# Side-chain changes in a nanobody against a Streptomyces peptidoglycan-binding protein

Target, a peptidoglycan-binding protein (possibly one domain) from an unclassified Streptomyces: MLSVGSRGPDVVDLQQRLQGIGLYTGAADGYFDVSLQTALRRYQTARNIPQEDGAYGPLTRVVLTAETG

Starting binder, a nanobody numbered sequentially along its chain: QVQLVESGGGSVQAGGSLRLSCVASGDTFSIGVMGWFRQAPGKEREGVAALKTSTGRTYYADSVKGRFTVSLDNAKNTVYLQMNSLKPEDTALYYCAALLRGSGRQRLLGNKLYWGQGTQVTVSA

The predicted pose of the binder on its target:
């Protein structure tokens, strides 16, 4: 589970995937900030994901990874 | 619109195997991802396995890698989940889901997950 304040390579991977679909415009710097949270919420809303609102958990991870792989 | 119908759930003892099926109908040419999700009692829904239809690439949750295999039969519009070496913690309601491909000027809009009604898998110790 990644959320605001999370750091590391898993955050870089998330940032890069959301950049690839045009939702995240910040740097892929490995820091989960509010701008990344906002982009993730927009993704979750657009895909009708029913949970994890603004957090990157086991449901959103499988959906985003499959879509962007 | 896409309709998804799961089948193949049931009860099995630990160490056993089950194969789930999910038949898609409707606008099946637009499906870009098919996958399996599960929800155990009192838990949130989690991703289990997914397949990108254009490449055949598969993705698995760490908890099921090496035990579960997702596959697609394009001729039947059916995705399968082969579940081997089942454990009691795999007990859950298993949902099929489909994501339509992005299209048009804004790839984000119109790309919704469609869910099936679920099929129960129960694994006894």
């Amino acid at each position: 589970m990644l959320s605001v304040g999370s750091r590391g390579p898993d955050v870089v991977d998330l940032q890069q995937r959301l950049q690839g679909i045009g939702l995240y415009t910040g740097a892929a710097d490995g820091y989960f900030d509010v701008s990344l949270q906002t982009a993730l919420r927009r993704y979750q809303t657009a895909r009708n994901i029913p949970q994890e609102d603004g957090a990157y958990g086991p449901l959103t991870r499988v959906v985003l990874t499959a879509e962007t792989g | 619109q896409v309709q998804l119908v799961e089948s193949g759930g049931g009860s099995v003892q630990a160490g056993g195997s089950l194969r789930l099926s999910c038949v898609a109908s409707g606008d099946t040419f637009s499906i870009g991802v098919m996958g399996w999700f599960r929800q155990a009692p009192g838990k949130e829904r989690e991703g289990v396995a997914a397949l990108k239809t254009s490449t055949g690439r598969t993705y698995y949750a760490d908890s099921v890698k090496g035990r579960f295999t997702v596959s697609l039969d394009n001729a039947k519009n059916t995705v399968y989940l082969q579940m081997n070496s089942l454990k009691p913690e795999d007990t859950a309601l298993y949902y099929c889901a489909a994501l339509l491909r992005g299209s048009g000027r804004q790839r984000l809009l119109g790309n919704k997950l469609y869910w099936g009604q679920g099929t129960q898998v129960t694994v006894s110790a």

The site is largely helical. The binder's framework covers target Gln51, Pro58, Leu59, Val62 and Val63. CDR1 and CDR2 meet the target's C-terminal stretch, Thr65 to Gly69, while CDR3 gathers around target Arg47.

All structures and outcomes here are computed, not measured: each effect comes from comparing predicted interfaces.

## Round 1: K112D

Binder Lys112, in CDR3, grazes target Ala46 and Arg47. Honestly, the K112D mutant looks like a step backward in predicted binding. No reliable pose emerges, so the cause is uncertain, but an acid near Arg47 brings no evident benefit. The starting design remains the current lead.

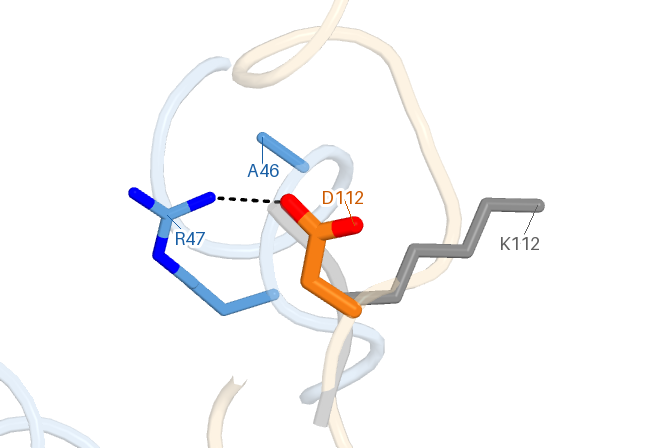
K112D beside target Ala46 and Arg47, with the old side chain gray, the new one orange and target residues blue. Only one of the repeated predictions is pictured each time, with dashes for its possible hydrogen bonds; a bond that most other predictions lack is treated as absent in the text.

## Round 2: G110N

Binder Gly110, in CDR3, has no consistent target contact. G110N strengthens predicted binding and is carried forward. Asn110 only brushes target Ala46, but binder Leu108 gains contact with target Ile21. Replacing a flexible glycine may help organize the loop.

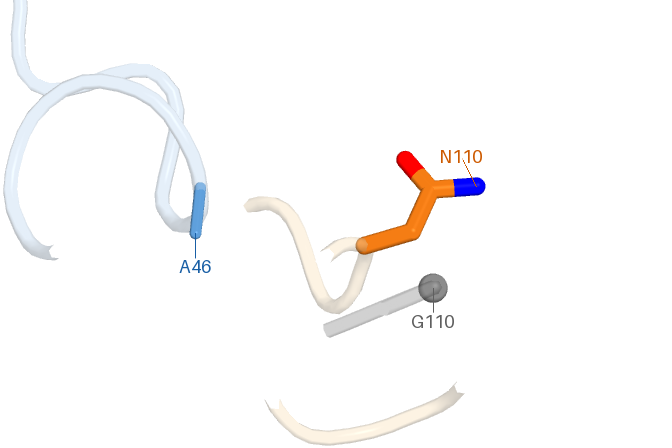
G110N with target Ala46.

## Round 3: K52R and L108I

Binder Lys52, in CDR2, hydrogen-bonds to the backbone of target Glu67 and Gly69. Binder Leu108, in CDR3, rests against target Ile21 and Leu23 and makes a backbone hydrogen bond to Arg47. The affinity prediction for this pair is a decline from the current lead.

Arg52 loses the Gly69 bond, Ile108 loses Leu23, and framework contacts with target Val62 and Gln51 disappear. Either change could be responsible, and neither is kept.

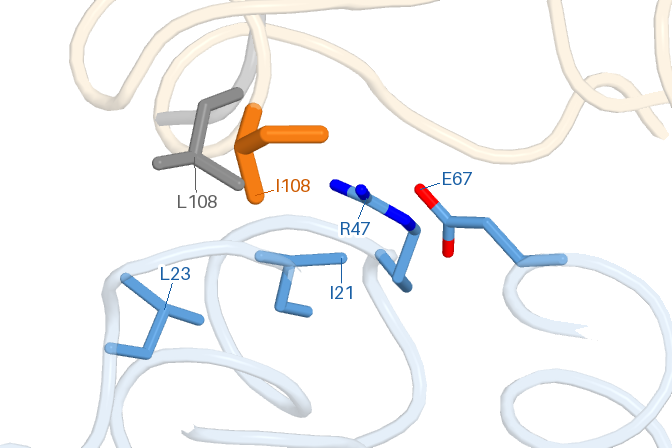
L108I with target Ile21, Leu23, Arg47 and Glu67.

## Round 4: K52R and N111R

Binder Lys52 holds the target's C-terminal backbone, and binder Asn111, in CDR3, makes a backbone hydrogen bond to target Arg47. Predicted affinity after both changes stands below that of the current lead.

Arg111 forms a salt bridge with target Glu67, but Arg52 merely skims Thr65 and Gly69, and the framework loses hydrogen bonds to target Gln51 and Pro58. These losses may outweigh the new charge pair.

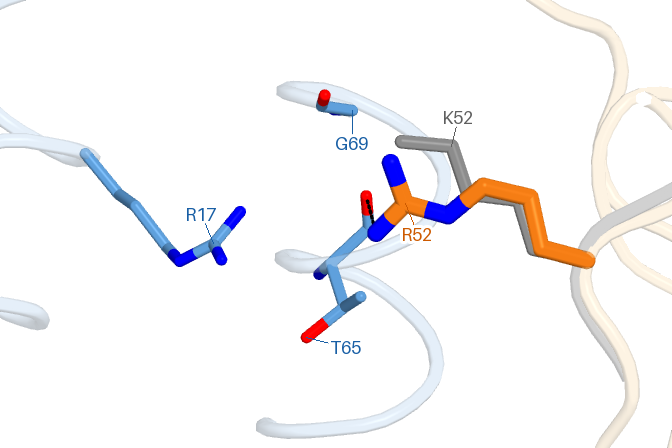
K52R with target Arg17, Thr65 and Gly69, the old binder laid onto the new pose.

## Round 5: K52W

This change puts tryptophan where binder Lys52 bonds to target Glu67 and Gly69. The K52W mutant looks like a large step backward in predicted binding, with no dependable pose. A rigid, neutral ring is probably a poor substitute for a flexible, positive donor among backbone oxygens.

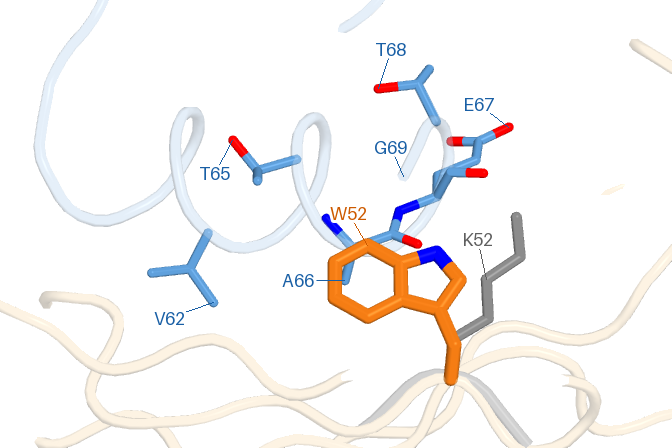
K52W with target Val62 and Thr65 through Gly69, the variant laid onto the earlier pose.

## Round 6: N110I and L113G

In CDR3, binder Asn110 brushes target Ala46, while Leu113 pairs its backbone with target Arg47 and leans on Val63. Together, N110I and L113G greatly weaken predicted binding, and the binder cannot be placed with confidence. Glycine may loosen the backbone pairing and remove nonpolar contact, though Ile110 could also contribute.

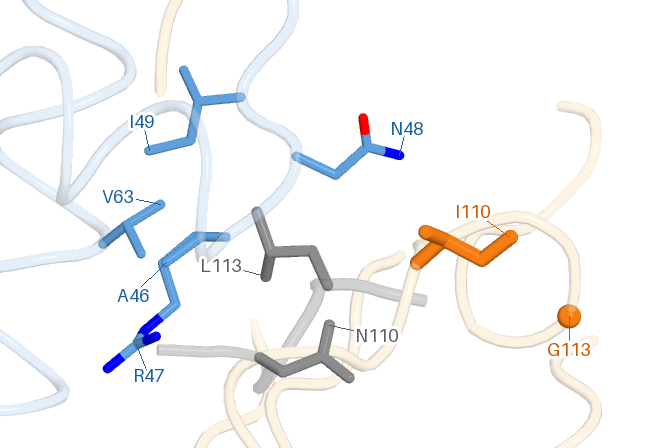
L113G and N110I with target Ala46 through Ile49 and Val63, the variant laid onto the earlier pose.

## Round 7: K112R

Binder Lys112 lightly touches target Ala46, Arg47 and Asn48. The affinity prediction for K112R is a decline from the current lead.

Arg112 forms a salt bridge with target Glu67 but sits near the like-charged Arg47. The pose shifts: binder Leu113 gains contact with Arg47, while the framework lets go of target Val62 and Gln51. In this setting, reaching Glu67 seems to cost contacts elsewhere.

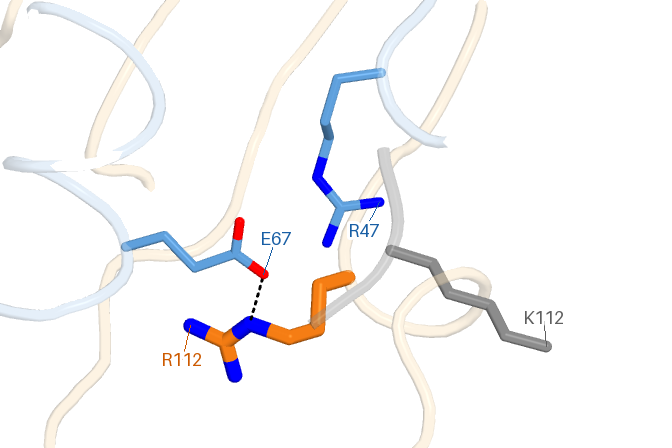
K112R with target Arg47 and Glu67, the old binder laid onto the new pose.

## Round 8: L108I

Binder Leu108, which sits against target Ile21 and Leu23 and bonds to Arg47, now changes alone. Predicted affinity after L108I stands below that of the current lead. The pose differs, and Ile108 only grazes Ile21. The two side chains are isomers, so shape probably matters: isoleucine branches closer to the backbone and may reach this patch less well.

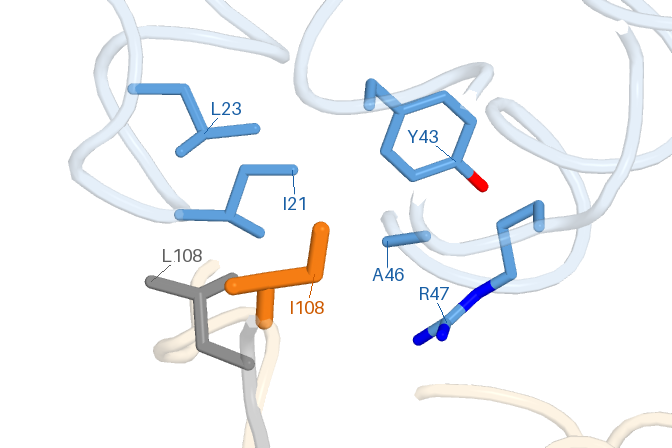
L108I with target Ile21, Leu23, Tyr43, Ala46 and Arg47.

## Round 9: A50K and K112I

Binder Ala50, in CDR2, skims target Val62 and Ala66, and binder Lys112 skims Ala46 through Asn48. This double mutant looks like a major step backward in predicted binding, and no trustworthy pose results. Lys50 may crowd a nonpolar surface with a long, charged chain, but its effect cannot be separated from that of Ile112.

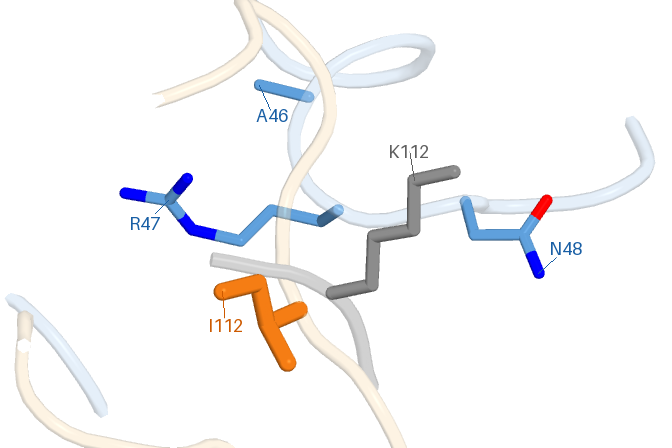
K112I with target Ala46, Arg47 and Asn48, the variant laid onto the earlier pose.

## Round 10: V33I and R57G

Binder Val33, in CDR1, rests on target Ala66, and binder Arg57, in CDR2, just reaches Gly69. V33I with R57G weakens predicted binding. Ile33 gains no new partner, Gly57 has no stable contact, and binder Leu113 loses target Val63. These small losses do not reveal which change matters.

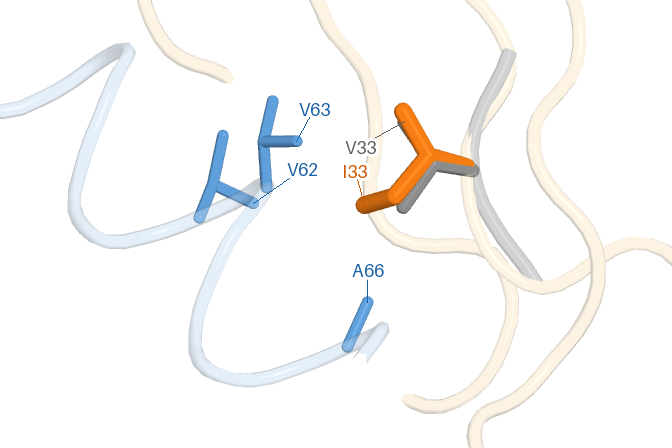
V33I with target Val62, Val63 and Ala66, the old binder laid onto the new pose.

## Round 11: G32I and K52R

Binder Gly32, in CDR1, has no regular target contact, while binder Lys52 bonds to the backbone of target Glu67 and Gly69. The affinity prediction for this pair is an improvement over the current lead, and both changes are carried forward.

Arg52 bonds to the backbone of target Ala66 and Glu67, and binder Arg57 takes over Gly69. Binder Leu109 gains a backbone hydrogen bond to target Arg47, and Asn111 settles against that residue, although Leu99 loses Arg47 and Leu108 loses Ile21.

Ile32 makes no steady contact, so any effect is probably indirect, perhaps through loop shape. K52R appeared in two earlier pairs that fared worse, so neither change can take sole credit.

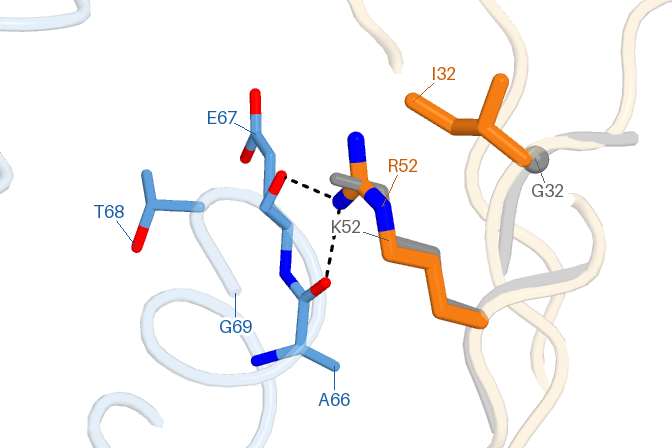
K52R and G32I with target Ala66 through Gly69.

## Round 12: Y59M and N111Q

Binder Tyr59, in CDR2, lies on target Thr65 and Ala66. Binder Asn111 lies against target Arg47 and hydrogen-bonds to it and to Glu67. Predicted affinity after Y59M and N111Q stands below that of the current lead.

Met59 adds target Val62, binder Leu108 regains Ile21, and Gln111 keeps both hydrogen bonds but no longer packs against Arg47. The contacts do not clearly explain the decline.

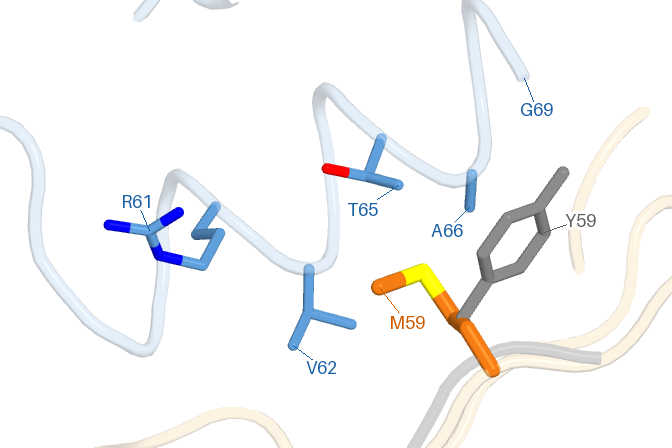
Y59M with target Arg61, Val62, Thr65, Ala66 and Gly69.

## Round 13: L113R

In the current lead, binder Leu113 makes only light contact with target Arg47, Asn48, Ile49 and Val63. The L113R mutant looks like a long step backward in predicted binding, with no credible pose. A positive charge probably suits neither the nonpolar neighbors nor Arg47.

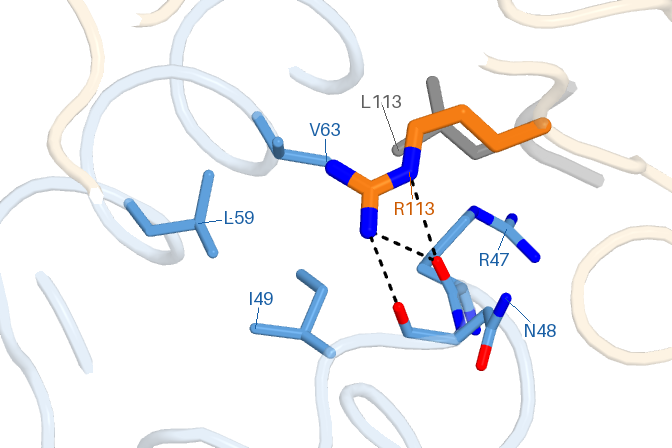
L113R with target Arg47, Asn48, Ile49, Leu59 and Val63.

## Round 14: Y59W

Binder Tyr59 covers target Thr65 and Ala66. Y59W sharply weakens predicted binding. Trp59 keeps only Thr65, and binder Glu44 ends up near target Glu52, bringing two acids together. The larger ring may keep the binder from seating well against the helix.

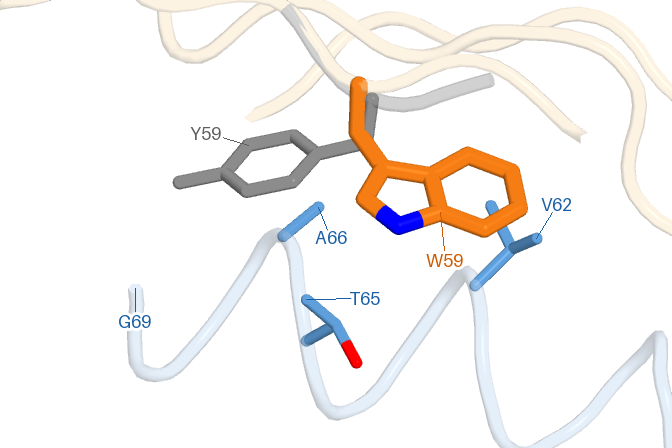
Y59W with target Val62, Thr65, Ala66 and Gly69.

## Round 15: N111R and K112R

Binder Asn111 bonds to target Arg47 and Glu67, while binder Lys112 grazes Ala46 and Arg47. The affinity prediction for the two arginines is an improvement over the current lead, and both are kept.

Arg111 retains the backbone bond to Arg47, lies against Arg47 and Glu67, and forms a salt bridge with Glu67, which may offset the nearby like charge. Arg112 rests on target Asn48, and binder Leu108 regains Ile21. Each arginine appeared in an earlier variant that fared worse, so the gain probably depends on their pairing or on the changes kept since.

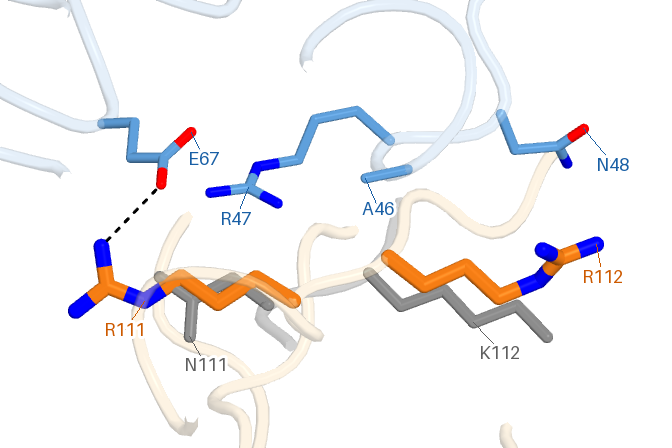
N111R and K112R with target Ala46, Arg47, Asn48 and Glu67.

## Round 16: L99F and L108Y

In CDR3, binder Leu99 sits against target Glu67, while Leu108 contacts target Ile21 and bonds to Arg47. Predicted affinity after L99F and L108Y stands far below that of the current lead, and the pose is unresolved. One or both rings may be too bulky for the space leucine fills.

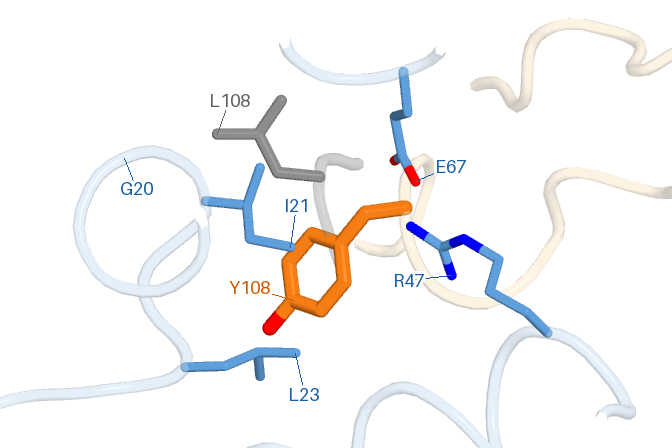
L108Y with target Gly20, Ile21, Leu23, Arg47 and Glu67.

## The resulting design

The best design overall comes from round 15 and carries G32I, K52R, G110N, N111R and K112R. Its predicted binding is far better than that of the start, with a confidently modelled interface.

Its sequence: QVQLVESGGGSVQAGGSLRLSCVASGDTFSIIVMGWFRQAPGKEREGVAALRTSTGRTYYADSVKGRFTVSLDNAKNTVYLQMNSLKPEDTALYYCAALLRGSGRQRLLNRRLYWGQGTQVTVSA

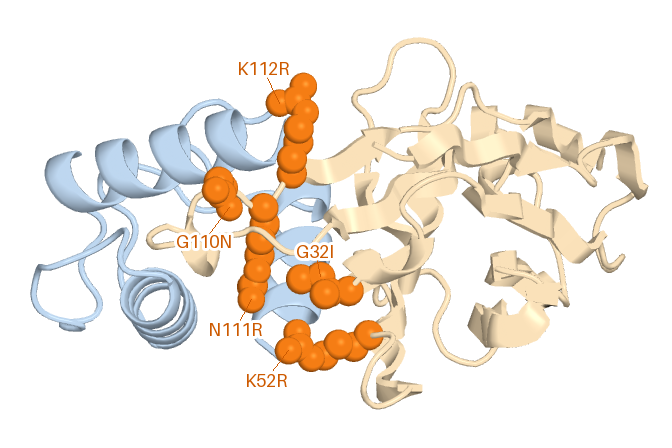
The whole complex, with the target pale blue, the binder pale orange and side chains that differ from the start as orange spheres.

## What this target wants

The predictions favor a binder that keeps its framework seated, with Phe37 on target Leu59, Val62 and Val63, and backbone hydrogen bonds from Arg45 and Gly47 to target Gln51 and Pro58. Binder Trp115 adds contacts with target Asn48, Pro50 and Leu59.

Target Arg47 is the hub for CDR3, taking backbone hydrogen bonds from binder positions 108, 109, 111 and 113. Leucines at 108 and 109 cover the nonpolar patch at target Ile21 and Leu23, and leucine is also favored at 113. Asparagine does better than glycine at 110.

At the target's C-terminal end, the predictions favor positive hydrogen-bond donors at binder 52 and 57, with Val33 and Tyr59 against the helix. Arg111 pairs with target Glu67, but the arginines at 52, 111 and 112 are favored only in particular combinations: Arg52 with Ile32, and Arg111 with Arg112.

The predictions disfavor tryptophan at binder 52 or 59, isoleucine at 108, aspartate at 112, arginine at 113, and aromatic rings at 99 and 108 together. They also caution against gaining a salt bridge at the expense of framework contacts.